Changing a nanobody against a DUF3253 domain-containing protein

Target, a DUF3253 domain-containing protein from Alphaproteobacteria: MSKASYVKRVVMTHDTEETEEPVIDPIAQSILDTLADGSALTVEQMAKVIGEQRKKPKDGPQLWRKYMQAVKQQAMHLGKTGKIEIVHKGVVVDPDNFKGRVHLHLKK

Starting nanobody (both chains are numbered sequentially): QVQLQESGGGLVQAGGSLRLSCAASGNISSIFDMGWYRQAPGKEREFVAGITSLFTNYADSVKGRFTISRDNAKNTVYLQMNSLKPEDTAVYYCAAKNLRARYLYWGQGTQVTVSS

Modelled complex:
């Protein structure tokens, strides 16, 4: 459970919605939007999609490489918060400790 | 808006092959990803295969047996299905989406039935 989801105790309120959605990282949002159709993508494939979304005319075909670490970090976060599953060879793995080629998909 | 027309479904014996086609028309300049999904009776729709200008991807259950391809001149994607199994029996849907993956267009579906 992240700090962003904690409920603020308000001394005098009794009919107010206390929960506010945390601001989601733009890369995390792109991951969720991309996976919304039920497809599964590797970290590399996701980085390539995000690279295309952010590509400028000067960028070369290797732009996706600079997004690899950010995608991995946001996938770890989304996995820990229960939004996605990280899968290695058909087995859901620990979002804090995964290696090798993994696929990302929305948690069902 | 985008229209998708599937064809190529039918009845086939286990071990056989079918080739599905999906022709896209309309405002297709925004399309980034096209793919195939399937829904068997009593089950949720599941991803089968997808293709972009950057890569292809496959569900584990079909990898090595199914091949997705695209003919950009015809705005058509294909799904070559080999070594078919009774478990592949489903309605197969073509789908398309833009780069943001926020809008999704679906075909009407084509039935594939694999008999033992």
């Amino acid at each position: 459970m992240s700090k962003a989801s904690y409920v603020k105790r308000v001394v005098m309120t009794h009919d107010t919605e206390e929960t506010e959605e945390p601001v989601i990282d733009p890369i995390a949002q792109s991951i969720l939007d991309t996976l919304a159709d039920g497809s599964a993508l590797t970290v590399e494939q996701m980085a390539k999609v995000i690279g295309e979304q952010r590509k400028k005319p000067k960028d070369g075909p290797q732009l996706w490489r600079k997004y690899m670490q950010a995608v991995k970090q946001q996938a770890m976060h989304l996995g820990k918060t229960g939004k996605i599953e990280i899968v290695h060879k058909g087995v859901v793995v620990d979002p804090d400790n995964f290696k090798g080629r993994v696929h990302l998909h929305l948690k069902k | 808006q985008v229209q998708l027309q599937e064809s190529g479904g039918g009845l086939v014996q286990a071990g056989g092959s079918l080739r599905l086609s999906c022709a896209a028309s309309g405002n297709i300049s925004s399309i980034f990803d096209m793919g195939w999904y399937r829904q068997a009776p009593g089950k949720e729709r599941e991803f089968v295969a997808g293709i972009t200008s950057l890569f292809t991807n496959y569900a584990d259950s079909v990898k090595g047996r199914f091949t997705i391809s695209r003919d950009n001149a015809k705005n058509t994607v294909y799904l070559q299905m080999n070594s078919l199994k009774p478990e592949d029996t489903a309605v197969y849907y073509c789908a398309a989406k833009n780069l943001r993956a926020r809008y999704l267009y679906w075909g009407q579906g084509t039935q594939v039935t694999v008999s033992s």

All structures and binding changes here are computed predictions, not experimental observations.

1. Q: The parent, meaning the best design so far, is the starting nanobody. Its Leu54 lies against target Lys48 and Glu52, Phe55 against Leu41, Gln45, Lys48 and Val49, and Arg100 against Gln53, while Ala101 grazes Asp33 and Thr34. Would you estimate that changing leucine 54 to arginine, phenylalanine 55 to tyrosine, arginine 100 to lysine and alanine 101 to proline strengthens, weakens or preserves binding?

A: Weakens it greatly, by this estimate. No reliable pose emerges. Added polarity in CDR2 or a stiffer CDR3 could be responsible, but the changes cannot be separated.

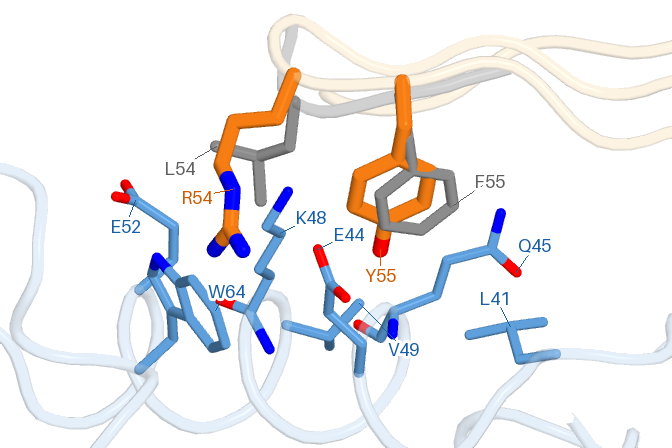
Leucine 54 to arginine and phenylalanine 55 to tyrosine, overlaid on the parent's pose near target Leu41, Lys48 and Glu52, with old side chains gray, new ones orange and target residues blue. Throughout, dashed lines are the polar contacts of just the one model drawn; the discussion ignores those that don't recur across predictions.

2. Q: Beside the binder's Phe55, the Thr56 backbone hydrogen-bonds to target Gln45, and Asn57 to the backbone of target Ala40. Binder Arg102 has no lasting contact. What do you predict for target engagement after changing phenylalanine 55 to leucine, threonine 56 to tyrosine, asparagine 57 to tyrosine and arginine 102 to phenylalanine?

A: Probably much weaker engagement. The mutant cannot be placed with confidence, perhaps because so much of CDR2's contact surface is reshaped at once.

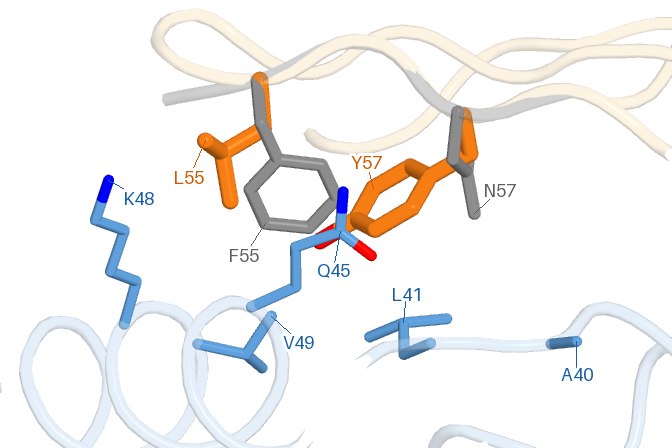
Asparagine 57 to tyrosine and phenylalanine 55 to leucine, overlaid on the parent's pose near target Ala40, Leu41 and Val49.

3. Q: Binder Arg102, in CDR3, has no steady partner on the target. What does changing just arginine 102 to threonine do to the strength of the complex?

A: Strengthens it, in the model, and this mutant becomes the parent. Thr102 finds no steady partner either, but binder Arg100 gains a hydrogen bond to the backbone of target Gln53. The benefit may be indirect, through how the loop settles.

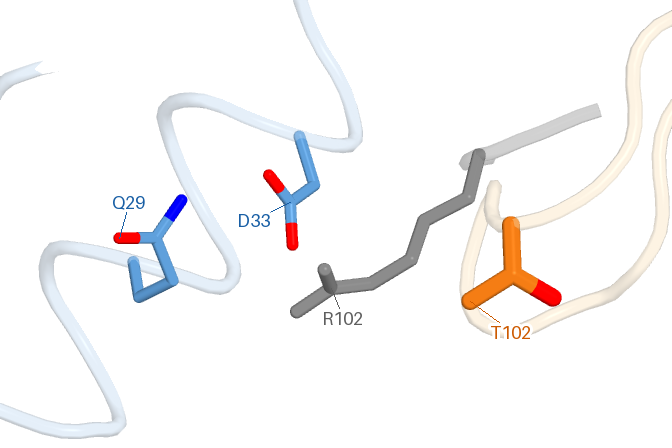
Arginine 102 to threonine, with target Gln29 and Asp33.

4. Q: Binder Leu99, in CDR3, rests on target Glu52 and Gln53, and its backbone hydrogen-bonds to Gln53. What is your best estimate for binding after changing leucine 99 to tyrosine?

A: Much weaker, by this estimate. Tyr99 keeps only the Glu52 contact, and the pose moves. Binder Phe32 reaches target Glu52, but Asn57 loses its bond to target Ala40 and Arg100 its packing against Gln53. The ring probably fits poorly where leucine sat.

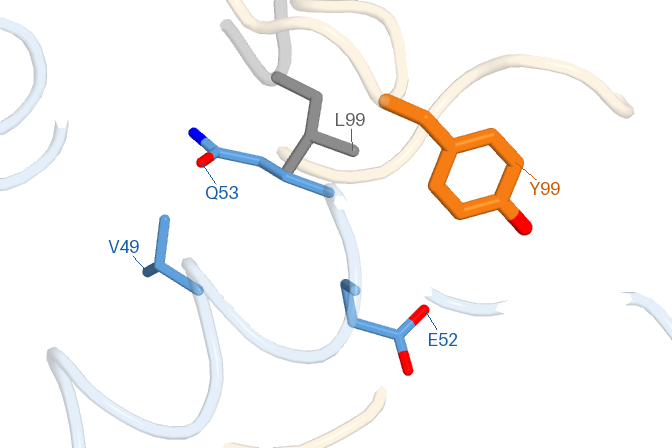
Leucine 99 to tyrosine, with target Val49, Glu52 and Gln53.

5. Q: The parent retains Leu99 against the helix bearing target Glu52 and Gln53. What consequence for engagement do you predict from changing leucine 99 to histidine?

A: Probably weaker engagement. His99 only brushes Gln53. The binder shifts, bringing its Phe32 onto target Val49 and Glu52 while its Arg100 lets go of Gln53. A flat, polar ring seems a poor substitute for leucine's branched hydrocarbon.

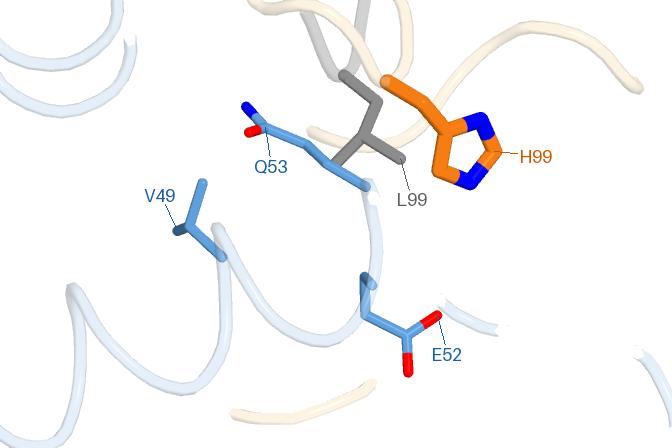
Leucine 99 to histidine, with target Val49, Glu52 and Gln53.

6. Q: Binder Leu54 contacts target Lys48 and Glu52, Ala101 now rests on target Asp33, and Ile28 and Thr102 have no steady contacts. What does changing isoleucine 28 to threonine, leucine 54 to valine, alanine 101 to serine and threonine 102 to arginine do to the complex?

A: Weakens it greatly, the model predicts. The pose shifts, and Ser101 leaves target Asp33 while Arg102 forms a salt bridge with it. Val54 keeps leucine's partners and Thr28 stays clear. Undoing the earlier threonine change may contribute, but the contacts do not explain so large a drop.

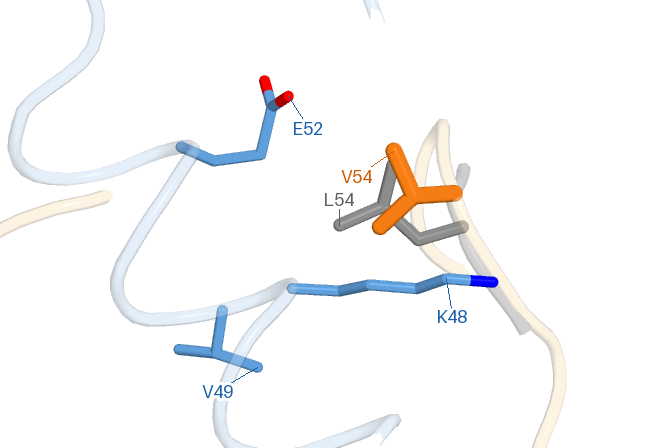
Leucine 54 to valine, with target Lys48, Val49 and Glu52.

7. Q: Binder Phe32, in CDR1, grazes target Val49, Asn57 bonds to the Ala40 backbone, and both Leu99 and Arg100 hold Gln53. How would you estimate binding after changing phenylalanine 32 to leucine, asparagine 57 to methionine, leucine 99 to asparagine and arginine 100 to tyrosine?

A: Far weaker, by this estimate, with no dependable pose. Losing Leu99 is a plausible contributor, given the single changes there, though all three loops are altered.

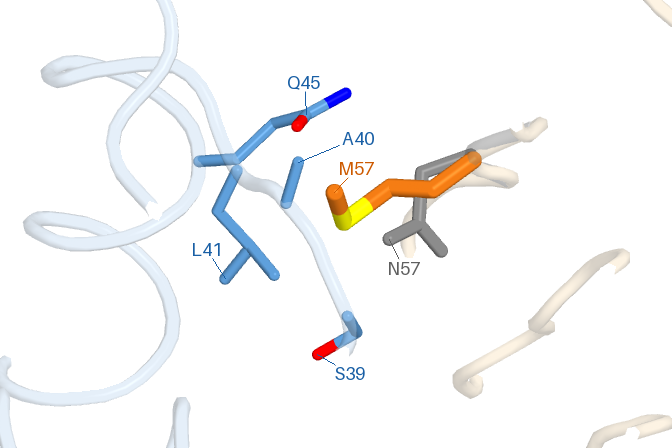
Asparagine 57 to methionine, overlaid on the parent's pose near target Ser39, Ala40 and Leu41.

8. Q: Binder Phe55 covers target Leu41, Gln45 and Val49, where a loop meets a helix. Can you predict how engagement responds to changing phenylalanine 55 to leucine alone?

A: Probably much weaker engagement. This single change leaves the model without a credible pose. Leucine is also hydrophobic, so the patch appears to need phenylalanine's size and flat shape as well as its oiliness.

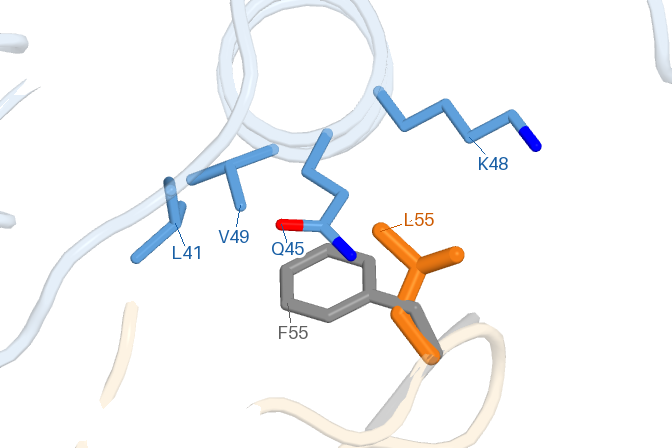
Phenylalanine 55 to leucine, overlaid on the parent's pose near target Leu41, Gln45, Lys48 and Val49.

9. Q: One of the target residues under the binder's Leu99 is the acidic Glu52. What does changing leucine 99 to arginine do to the strength of the complex?

A: Weakens it, according to the prediction. Arg99 keeps the backbone bond to Gln53 and hydrogen-bonds to the backbone of Glu52, but makes no salt bridge and loses leucine's packing. The pose shifts, and binder Arg100 leaves target Gln53. As with the rings, leucine's fit seems to be worth more than added polar groups.

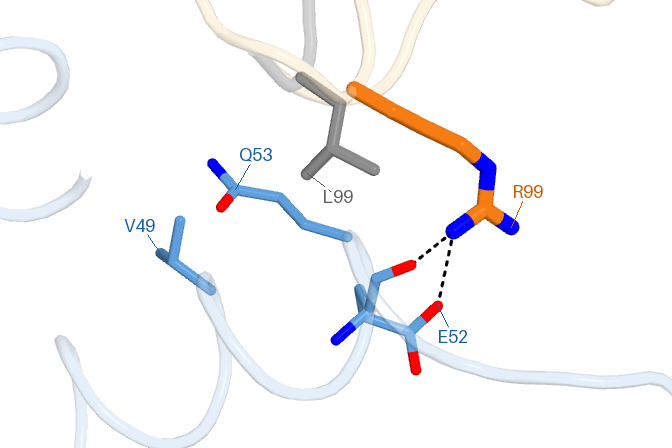
Leucine 99 to arginine, with target Val49, Glu52 and Gln53.

10. Q: Binder Lys97 forms a salt bridge with target Asp37 and bonds to the Thr34 backbone. Binder Phe32, Leu99 and Arg100 face the helix carrying Val49 and Gln53. Would you expect changing phenylalanine 32 to lysine, lysine 97 to arginine, leucine 99 to glutamate and arginine 100 to lysine to strengthen, weaken or preserve binding?

A: Weaken it greatly, by this estimate. No convincing pose is found. Glu99 would put a negative charge beside target Glu52, a possible cause that is not tested alone.

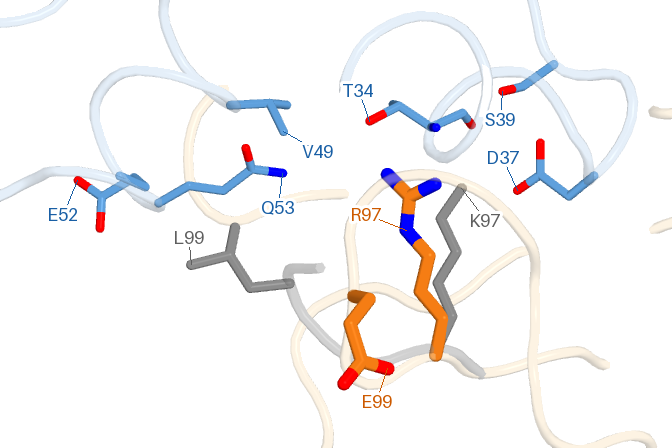
Lysine 97 to arginine and leucine 99 to glutamate, overlaid on the parent's pose near target Thr34, Asp37, Glu52 and Gln53.

11. Q: Binder Leu54, Phe55 and Thr56 line the target helix from Gln45 to Glu52, and Leu99 extends the contact to Gln53. What do you predict from changing leucine 54 to threonine, phenylalanine 55 to tyrosine, threonine 56 to valine and leucine 99 to tyrosine?

A: Probably far weaker engagement, and the pose is unresolved. Tyr99 is already very costly alone, so this says little about the CDR2 changes.

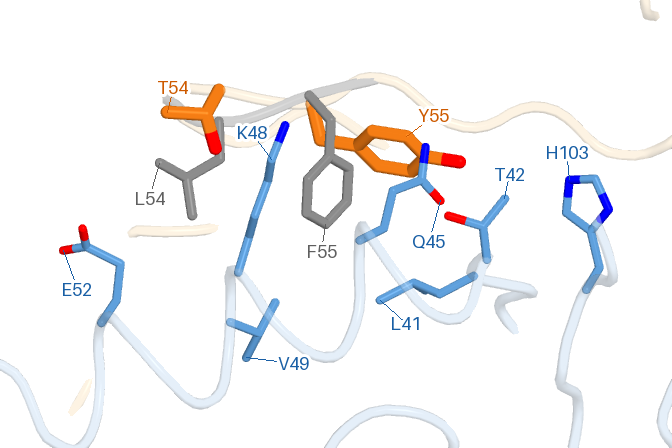
Phenylalanine 55 to tyrosine and leucine 54 to threonine, overlaid on the parent's pose near target Leu41, Gln45, Lys48 and Glu52.

12. Q: Binder Phe32 makes only glancing contact with target Val49. What does changing phenylalanine 32 to tyrosine do to the complex?

A: Weakens it, in the model. Tyr32 skims Glu52 instead, while binder Arg100 and Ala101 stop packing against target Gln53 and Asp33, respectively. The added hydroxyl may disturb how CDR3 sits without earning a hydrogen bond to the target.

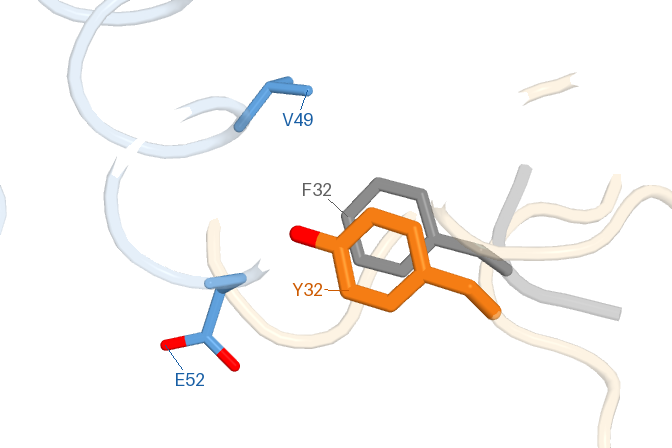
Phenylalanine 32 to tyrosine, with target Val49 and Glu52.

13. Q: The binder's Asp33 sits near the like-charged target Asp37, its Arg100 holds target Gln53, and its Ser53 and Thr102 lack steady contacts. What is your estimate for binding after changing aspartate 33 to arginine, serine 53 to arginine, arginine 100 to asparagine and threonine 102 to arginine?

A: Stronger, by this estimate, and the mutant becomes the parent. Arg33 forms a salt bridge with target Asp37 and a hydrogen bond to Ser39. Arg53 pairs with target Glu52, and the restored Arg102 with target Asp33. In the shifted pose binder Phe32 rests on Val49 and Glu52, while Asn100 only brushes Gln53. Better charge matching with this acidic surface is the likely reason, though no one change can take the credit.

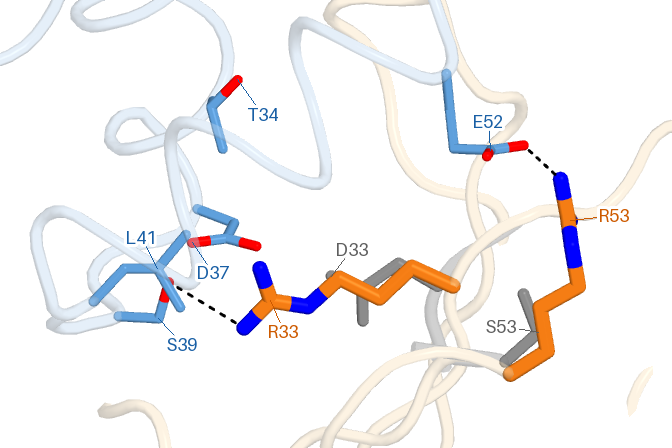
Aspartate 33 to arginine and serine 53 to arginine, with target Asp37, Ser39 and Glu52.

14. Q: In the new parent, Ala101 has no steady target contact. What consequence for engagement do you predict from changing alanine 101 to serine?

A: Probably no real change, so the parent stays. Ser101 also remains off the target, where a small hydroxyl presumably has little to gain or disturb.

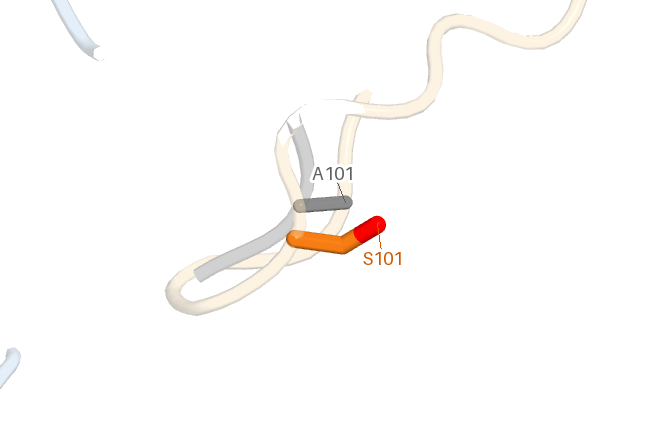
Alanine 101 to serine, with no target residue near enough to draw.

15. Q: Binder Arg33 and Arg102 pair with target Asp37 and Asp33, respectively, Phe55 covers the patch around Val49, and Lys97 now only grazes Asp33, Thr34 and Asp37. What does changing arginine 33 to leucine, phenylalanine 55 to glutamine, lysine 97 to glutamine and arginine 102 to tyrosine do to the complex?

A: Weakens it greatly, the model predicts, leaving no trustworthy pose. Stripping positive charge from an acidic site and removing the ring at 55 could each contribute.

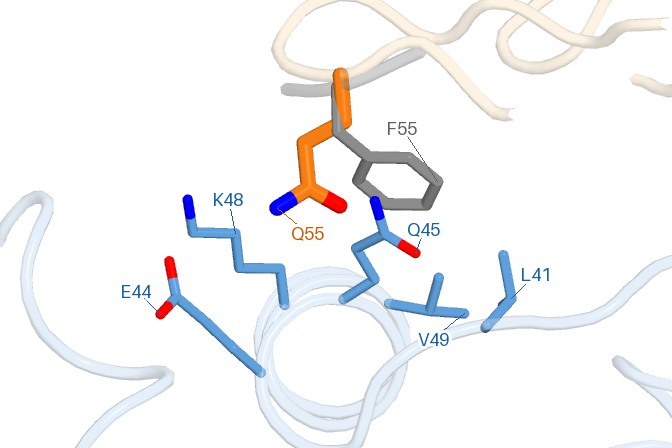
Phenylalanine 55 to glutamine, overlaid on the parent's pose near target Leu41, Gln45, Lys48 and Val49.

16. Q: Binder Leu54 lies against target Lys48 and Glu52. By your best estimate, does changing leucine 54 to methionine strengthen, weaken or preserve binding?

A: Preserves it, by this estimate, and the parent keeps leucine. Met54 touches the same residues. Their side chains have hydrocarbon stems, which a flexible nonpolar residue of similar size can probably cover equally well.

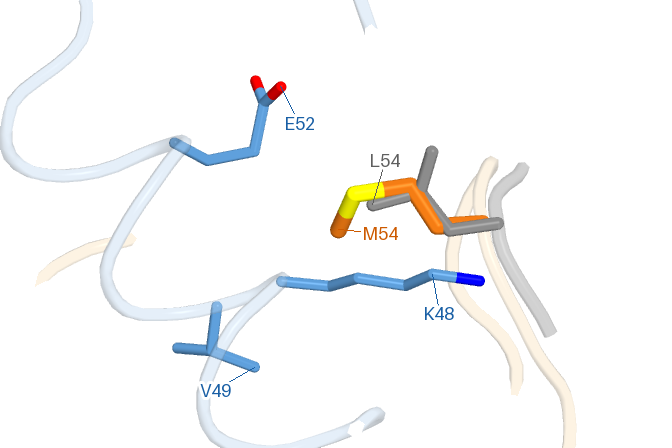
Leucine 54 to methionine, with target Lys48, Val49 and Glu52.

17. Q: Binder Asn57 hydrogen-bonds to the backbone of target Ala40 and now also rests on Leu41. What do you predict for engagement after changing asparagine 57 to leucine?

A: Probably about the same engagement, and the parent keeps asparagine. Leu57 gives up the hydrogen bond but stays against Leu41. Either the bond is worth little or nonpolar contact makes up for it.

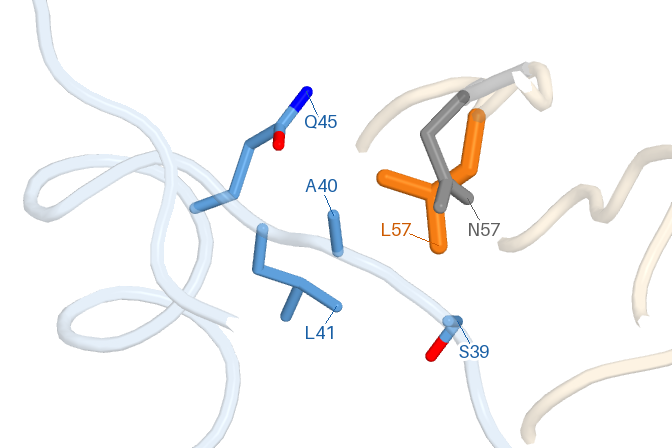
Asparagine 57 to leucine, with target Ser39, Ala40 and Leu41.

18. Q: Binder Phe55 covers target Leu41, Gln45, Lys48 and Val49, the Thr56 backbone bonds to Gln45, Asn100 grazes Gln53, and Arg102 pairs with Asp33. What does changing phenylalanine 55 to isoleucine, threonine 56 to asparagine, asparagine 100 to phenylalanine and arginine 102 to isoleucine do to the complex?

A: Weakens it greatly, in the model. Ile55 and Asn56 keep their predecessors' partners, but Phe100 and Ile102 have no steady contact. Binder Tyr37 and Phe47 lose contacts with the target loop at Asp37 and Gly38, despite new hydrogen bonds from CDR2 to target Glu52. The missing salt bridge may matter, and isoleucine may touch the same residues as phenylalanine without filling the space as well.

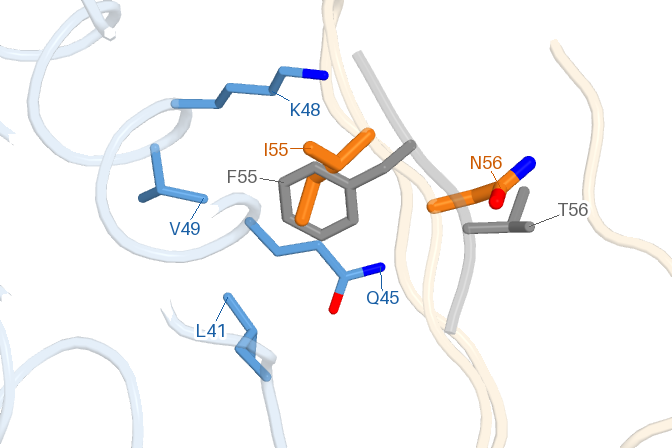
Phenylalanine 55 to isoleucine and threonine 56 to asparagine, with target Leu41, Gln45, Lys48 and Val49.

The best design overall is mutant 13, predicted to bind far better than the start and with a confidently modelled interface. It carries aspartate 33 to arginine, serine 53 to arginine and arginine 100 to asparagine, with position 102 back at its original arginine.

Final nanobody: QVQLQESGGGLVQAGGSLRLSCAASGNISSIFRMGWYRQAPGKEREFVAGITRLFTNYADSVKGRFTISRDNAKNTVYLQMNSLKPEDTAVYYCAAKNLNARYLYWGQGTQVTVSS

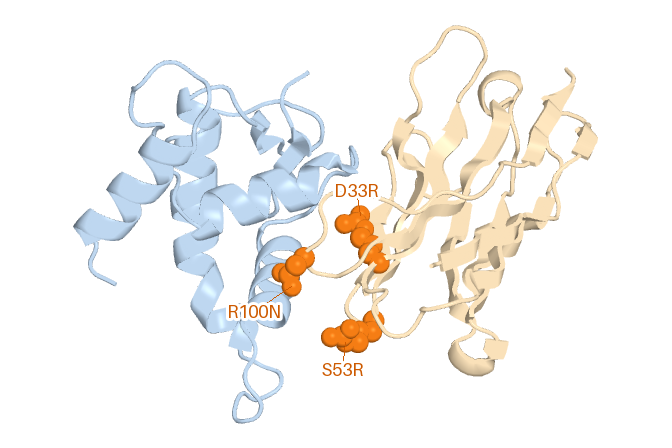
The final complex, with the target pale blue, the binder pale orange and side chains that differ from the start as orange spheres.

The predictions favor a nonpolar center along the target's helix. Binder position 55 wants phenylalanine over target Leu41, Gln45, Lys48 and Val49. Position 99 wants leucine against target Glu52 and Gln53, and position 32 prefers phenylalanine to tyrosine beside Val49. Position 54 accepts leucine or methionine.

Around that center, they favor arginines at binder positions 33, 53 and 102, facing target Asp37, Glu52 and Asp33, respectively. That evidence is for the group, since threonine does better at 102 in the starting design. Binder Tyr37, Phe47 and Leu104 meet the target loop from Asp37 to Ser39, and the Thr56 backbone bonds to target Gln45, though none is changed alone. Position 57 accepts asparagine or leucine, and 101 alanine or serine.

The predictions argue against giving up the phenylalanine at 55 or putting a ring or a charge at 99, and suggest keeping acidic side chains away from the target's own.